The starting design is a nanobody that rests against a largely helical patch on a DUF982 domain-containing protein from Phyllobacterium endophyticum. All structures and outcomes here are computed, and no affinity has been measured.

Target: MTKRVFQHVNVDTANAGRILTVASVEDALEFMRRHWPRDKAGKFNAAERACLEALDGRQSVEAARRAFVAATQEAGLYIKERTP

Starting nanobody: QVQLVESGGGLVQSGDSLRLSCTASGRPISEFELGWYRQAPGKRRELVADIFRSGMLSYADSVKGRFTISRDNTKDTVYLQMNSLKPEDTAVYYCNALDVRRNINYWGKGTQVTVSS

This is the structural model for those sequences.
Amino acid sequence: MTKRVFQHVNVDTANAGRILTVASVEDALEFMRRHWPRDKAGKFNAAERACLEALDGRQSVEAARRAFVAATQEAGLYIKERTP
Amino acid sequence: QVQLVESGGGLVQSGDSLRLSCTASGRPISEFELGWYRQAPGKRRELVADIFRSGMLSYADSVKGRFTISRDNTKDTVYLQMNSLKPEDTAVYYCNALDVRRNINYWGKGTQVTVSS
């Protein structure tokens, strides 16, 4: 059961041919751990920290979402929500 | 703390199907993000499929449409159904349980899948 849900973030799985819809702090962490390019930039670390803090209740879920979006934009994985 | 045991590998012909199972002990699989990796000789271990805690599924391009990951939390087991196997699928297949909070990966010992033409 996912406990830390947030407004959907669509991300590219890099050559998967499928857009993934990330909608929780736990999903964001799995995506960052399994699906991220090897060259991690600075916003990756900020997003990881914000997500871990949100799991602890020390950060809001929305702030974790914003940090995750920023990291995906920096990495070129972010996909603008347009269709179902 | 958690142990993973894969089964179901073997030698098959091109076009055949296999179903891999991975059973966890020590901690329930509901505590982890689950995935299957594979490693062919001389190559890096690669992610084949994973299942997000939300139930969302992801697959490598090379197996999309042929492989299906699933789980049964009541049996502490994750599966990989592999259809239309090709010689290129030959590898040791590893079950992986990821503790995202601690960033710890637990690995099974692997099961060999060999696909002959």

Numbering runs sequentially along each chain, without an antibody scheme. The binder's CDR2 covers target Leu20 and the helix around Asp27, while CDR3 reaches from target Leu29 to Asp56. Between them, binder Glu33, Tyr37, Asp50 and Asn96 gather around target Arg34. Every round alters the binder and is compared with the baseline, the best design so far.

## Round 1

Problem: Does the p.Arg53Ser, p.Asn96Thr variant hold the target more tightly?

Solution: Seemingly not; its predicted grip loosens. In CDR2, Ser53 gives up arginine's contact with target Glu26 to touch Lys3 and hydrogen-bond to Asp27. In CDR3, Thr96 keeps the hydrogen bond to target Arg34. Binder Tyr37 loses its own bond to that arginine, and binder Ser58 and Val100 shed contacts, which may outweigh the gains. The starting design remains the baseline.

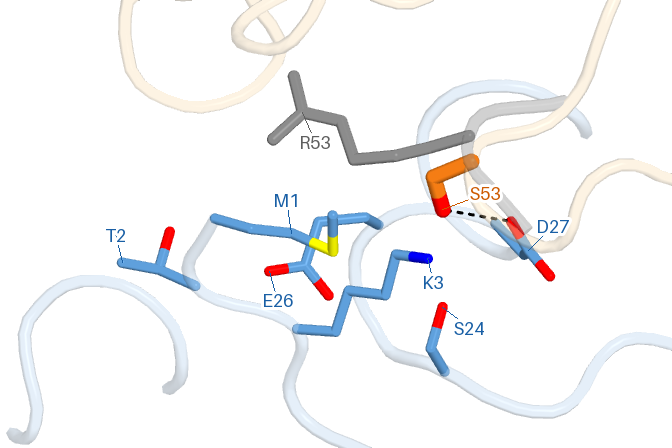
Position 53 in p.Arg53Ser, old side chain gray and new orange, with target Lys3, Glu26 and Asp27 in blue. Only one of the repeated predictions is pictured each time, with dashes for its possible hydrogen bonds; only those that persist from model to model count as bonds in the text.

## Round 2

Problem: Is p.Leu98Tyr with p.Asn103Tyr favourable or unfavourable for binding?

Solution: Strongly unfavourable, by prediction, and both are dropped. In the baseline's CDR3, Leu98 lies against target Arg33 and Arg34, and Asn103 hydrogen-bonds to Arg33. The variant cannot be placed reliably, so its contacts are unknown; the rings may be too bulky.

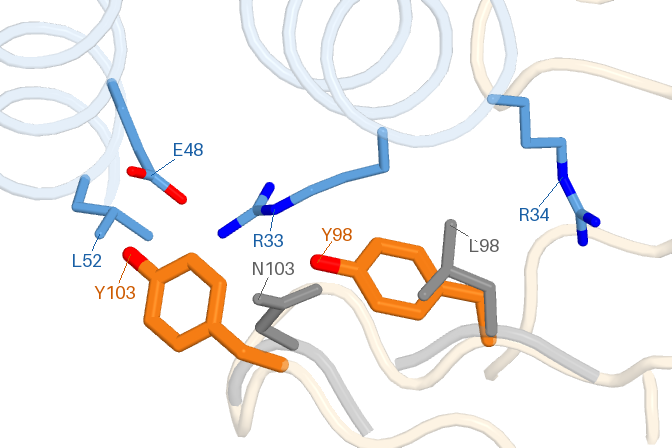
The p.Leu98Tyr, p.Asn103Tyr variant laid onto the baseline pose, near target Arg33 and Arg34.

## Round 3

Problem: Is binding enhanced by p.Asp50Arg with p.Phe52Ala?

Solution: No, predicted binding is greatly diminished, and the baseline stands. In CDR2, Asp50 forms a salt bridge with target Arg34, and Phe52 spreads across target Leu20, Asp27, Glu30, Phe31 and His35. No dependable pose emerges. Either reversing the charge or removing the ring could be responsible.

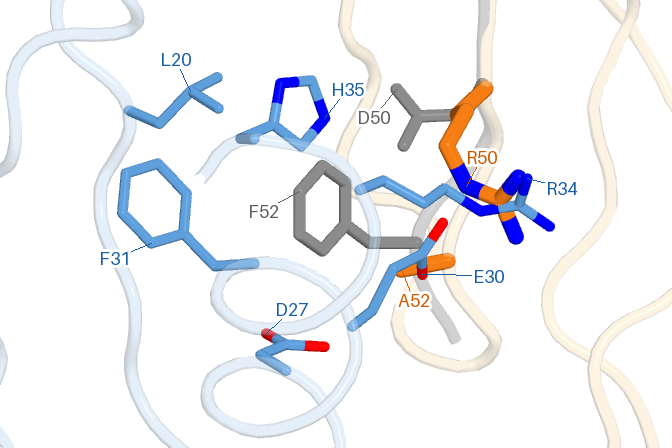
The p.Asp50Arg, p.Phe52Ala variant on the baseline pose, near target Leu20, Phe31, Arg34 and His35.

## Round 4

Problem: Does the p.Leu34Phe variant bind more tightly than the baseline?

Solution: Yes, it is predicted to bind more tightly, and becomes the baseline. Leucine and phenylalanine at this CDR1 position both merely graze target Glu30 and Arg34, so contacts do not explain the gain. The ring might support the loop from within.

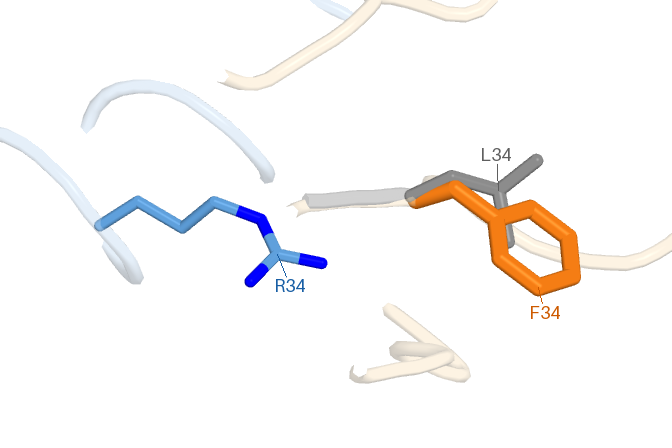
The p.Leu34Phe substitution beside target Arg34.

## Round 5

Problem: Does the p.Gly35Glu, p.Asn96Lys variant gain or lose affinity?

Solution: It loses a great deal of predicted affinity and is set aside. Binder Gly35, in CDR1, only brushes target Arg34, while binder Asn96 hydrogen-bonds to it. The variant's position is uncertain. Long side chains may crowd the arginine, and lysine could repel it.

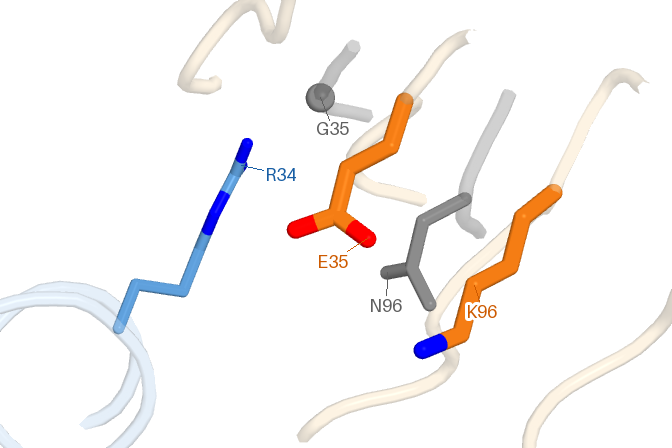
The p.Gly35Glu and p.Asn96Lys substitutions with target Arg34.

## Round 6

Problem: Does the p.Leu98Trp variant hold the target more tightly?

Solution: Seemingly not; its predicted grip loosens sharply, so leucine stays. Binder Leu98 nestles against target Arg33 and Arg34, whereas tryptophan yields no trustworthy pose. This lone substitution suggests limited room for a large ring, consistent with round 2.

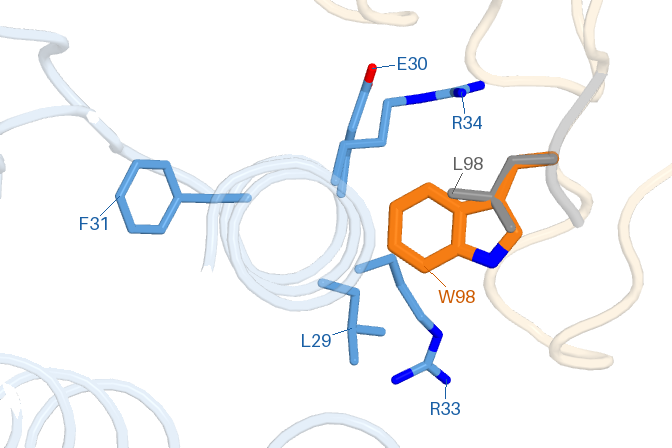
The p.Leu98Trp variant on the baseline pose, near target Glu30, Arg33 and Arg34.

## Round 7

Problem: Is p.Asp50Lys with p.Arg101Ile favourable or unfavourable?

Solution: Strongly unfavourable in the prediction, and neither is kept. Binder Asp50 pairs with target Arg34, and Arg101 in CDR3 pairs with target Asp56 while touching Leu55. Neither replacement can preserve its salt bridge, a plausible reason why no convincing complex appears.

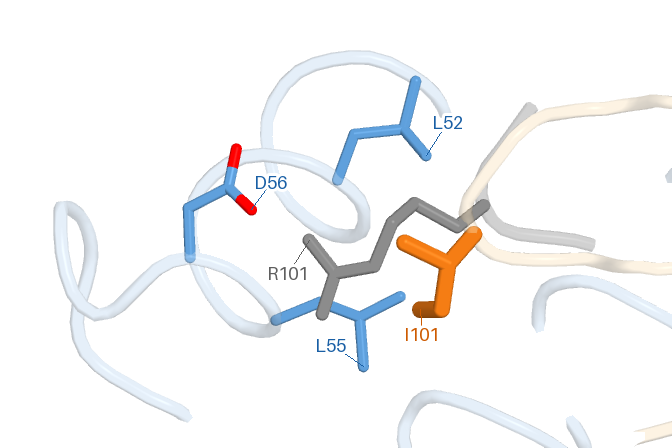
The p.Arg101Ile substitution on the baseline pose, near target Leu52, Leu55 and Asp56.

## Round 8

Problem: Is binding enhanced by p.Glu33Leu with p.Leu98Ile?

Solution: Yes, predicted binding is enhanced, and both join the baseline. Binder Glu33, in CDR1, sat near the like charges of target Asp27 and Glu30. Neutral leucine lies against target Glu30 and Arg34 and keeps the backbone hydrogen bond to Arg34. Binder Ile98 touches the same arginines as before, while binder Arg53 shifts from target Glu26 to Glu30. Relief of repulsion is a likely contributor, though the substitutions are not tested separately.

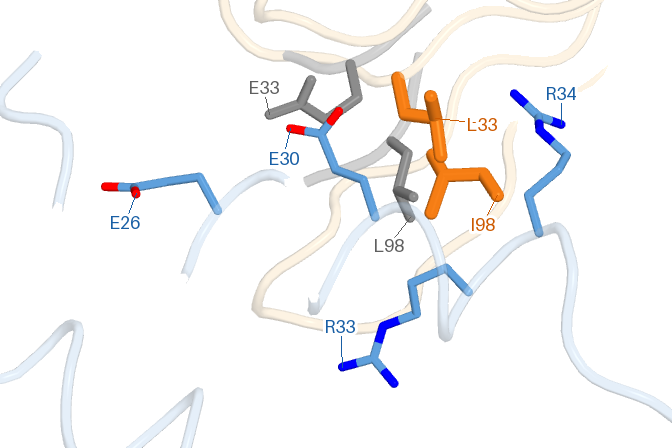
The p.Glu33Leu and p.Leu98Ile substitutions near target Glu30, Arg33 and Arg34.

## Round 9

Problem: Does the p.Gly35Asn, p.Ile98Leu variant bind more tightly than the baseline?

Solution: No; predicted binding is much weaker, and the baseline holds. Binder Leu98 keeps isoleucine's partners. Binder Asn35 hydrogen-bonds to target Arg34, which glycine hardly reached, but binder Asp50 loses its salt bridge to that arginine. The new bond may come at the price of a more valuable one.

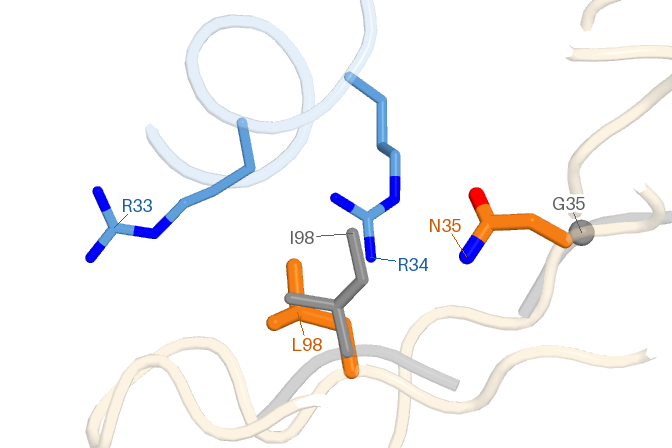
The p.Gly35Asn and p.Ile98Leu substitutions beside target Arg33 and Arg34.

## Round 10

Problem: Does the p.Leu33Asn, p.Tyr59Gln variant gain or lose affinity?

Solution: It gains predicted affinity and becomes the baseline. Where leucine offered a nonpolar side chain, binder Asn33 hydrogen-bonds to target Glu30 and Arg34. An uncharged amide suits such neighbours because it can both donate and accept. In CDR2, Gln59 skims target Ala16 and Arg18, much as tyrosine skimmed Arg18. Asparagine looks the likelier cause, but is not isolated.

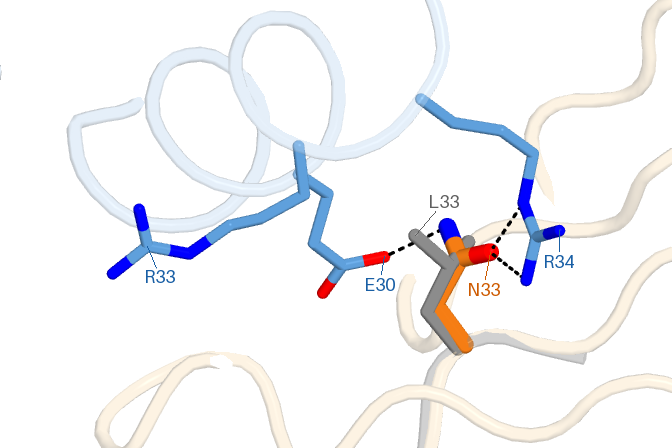
The p.Leu33Asn substitution near target Glu30, Arg33 and Arg34.

## Round 11

Problem: Does the p.Phe34Tyr, p.Val100Arg variant hold the target more tightly?

Solution: Seemingly not; its predicted grip is far looser, and both are discarded. Binder Phe34 scarcely meets the target. Val100, in CDR3, sits against target Leu29 and Glu30, with a backbone hydrogen bond to Arg33. The variant has no reliable placement; a long, positive side chain may fit poorly beside target Arg33.

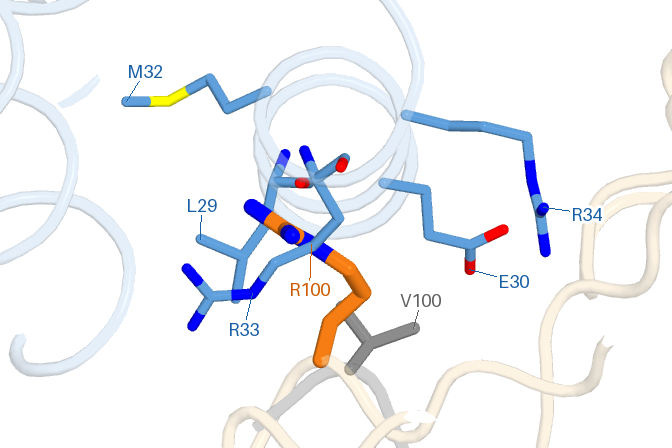
The p.Val100Arg substitution on the baseline pose, near target Leu29, Glu30 and Arg33.

## Round 12

Problem: Is p.Ser54Asp with p.Ile98Leu favourable or unfavourable?

Solution: Strongly unfavourable, as modelled, so the baseline stays. Ser54 in CDR2 hydrogen-bonds to target Asp27, and binder Ile98 rests on target Arg33 and Arg34. No credible pose results. Earlier designs accommodate Leu98, so suspicion falls more on placing one aspartate against another.

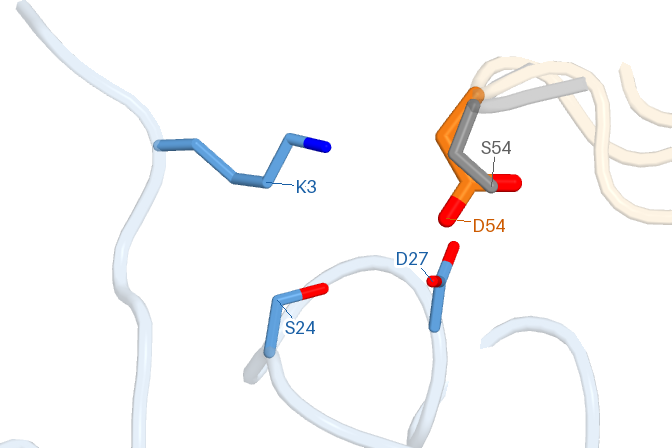
The p.Ser54Asp substitution on the baseline pose, near target Lys3, Ser24 and Asp27.

## Round 13

Problem: Is binding enhanced by p.Phe34Leu with p.Ser58Leu?

Solution: No, predicted binding is greatly diminished, and neither is retained. In CDR2, Leu58 extends serine's contact with target Leu20 to Thr13, Arg18 and His35. Binder position 34 still just grazes target Arg34. The contacts do not explain the loss, although undoing round 4 may contribute.

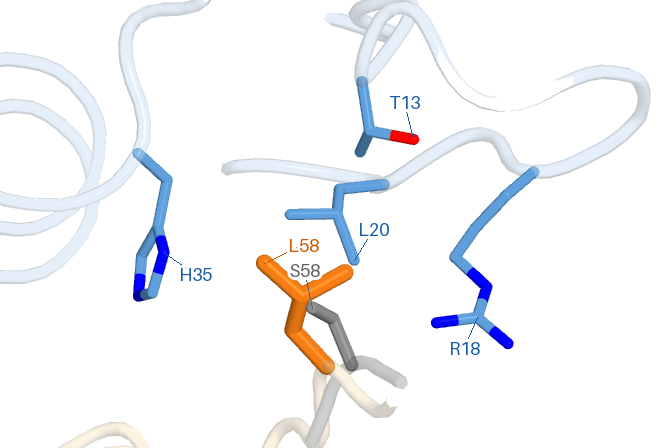
The p.Ser58Leu substitution among target Thr13, Arg18, Leu20 and His35.

## Round 14

Problem: Does the p.Phe34Val, p.Val100Phe variant bind more tightly than the baseline?

Solution: No; predicted binding is far weaker, and the baseline is unchanged. The swap takes a ring from the edge of the interface and puts one where binder Val100 meets target Leu29 and Glu30. With no secure pose, lost CDR1 support and CDR3 crowding both remain possible.

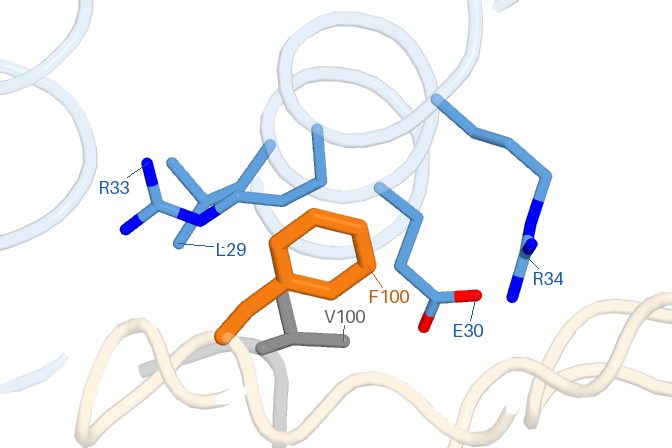
The p.Val100Phe substitution on the baseline pose, near target Leu29, Glu30 and Arg33.

## Round 15

Problem: Does the p.Arg53Gly, p.Val100Tyr variant gain or lose affinity?

Solution: It loses much predicted affinity and is not adopted. Binder Gly53 trades arginine's salt bridge with target Glu30 for a backbone hydrogen bond to Asp27. Binder Tyr100 keeps valine's contact with target Leu29 and adds hydrogen bonds to Glu30. However, binder Asn33 loses a hydrogen bond to target Arg34, and binder Asp50 its salt bridge. The added bonds apparently cannot make up for these losses.

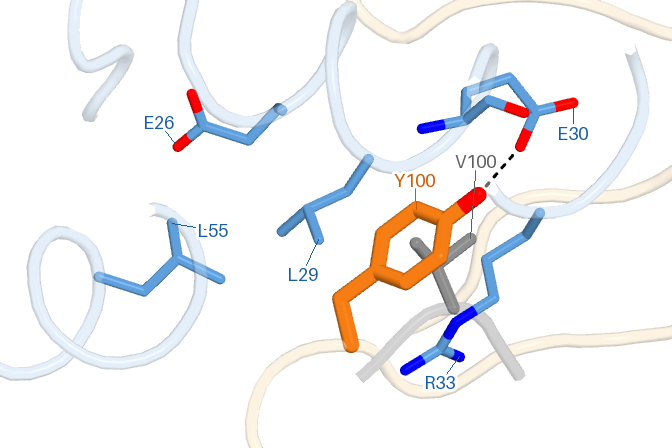
The p.Val100Tyr substitution near target Leu29, Glu30 and Arg33.

## Round 16

Problem: Does the p.Asp50Ala, p.Ser58Tyr variant hold the target more tightly?

Solution: Seemingly not; its predicted grip loosens greatly, and both are dropped. Alanine cannot reproduce binder Asp50's bonds to target Arg34 and His35, while tyrosine adds bulk where binder Ser58 touches target Leu20. Either might explain why the complex cannot be modelled with confidence.

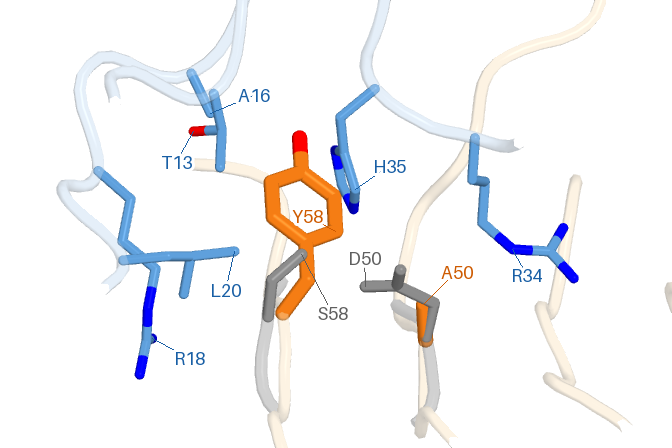
The p.Asp50Ala, p.Ser58Tyr variant on the baseline pose, near target Leu20, Arg34 and His35.

## What the target wants

The best design comes from round 10 and carries p.Glu33Asn, p.Leu34Phe, p.Tyr59Gln and p.Leu98Ile. Its interface is confidently modelled, and its predicted binding is far better than the start's.

Final nanobody: QVQLVESGGGLVQSGDSLRLSCTASGRPISEFNFGWYRQAPGKRRELVADIFRSGMLSQADSVKGRFTISRDNTKDTVYLQMNSLKPEDTAVYYCNAIDVRRNINYWGKGTQVTVSS

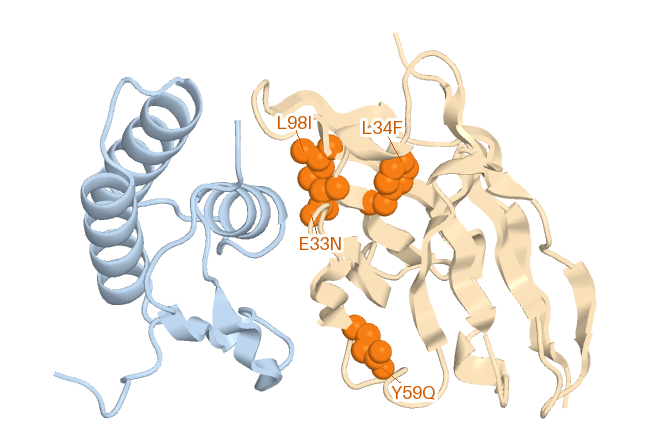
The final complex, target pale blue and binder pale orange, with side chains that differ from the start as orange spheres.

The predictions favour a polar cradle for target Arg34: an acid at binder position 50, hydrogen-bonding partners at 37 and 96, and a neutral amide at 33 that also engages target Glu30. Binder Gly35 probably leaves the room this needs.

Around that centre, the favoured binder has an aromatic Phe52 over target Leu20 and Phe31, and compact aliphatic Ile98 and Val100 along the helix. Its Arg53 and Arg101 pair with target Glu30 and Asp56, and its small Ser54 and Ser58 meet target Asp27 and Leu20. Phenylalanine is preferred at binder position 34 despite little direct contact.

The predictions argue against acids facing target Asp27 or Glu30, bulky side chains at binder positions 58, 98 and 100, and new contacts that cost Asp50 its salt bridge. Most of these lessons come from paired substitutions, so only the benefit of Phe34 and the cost of Trp98 are shown in isolation.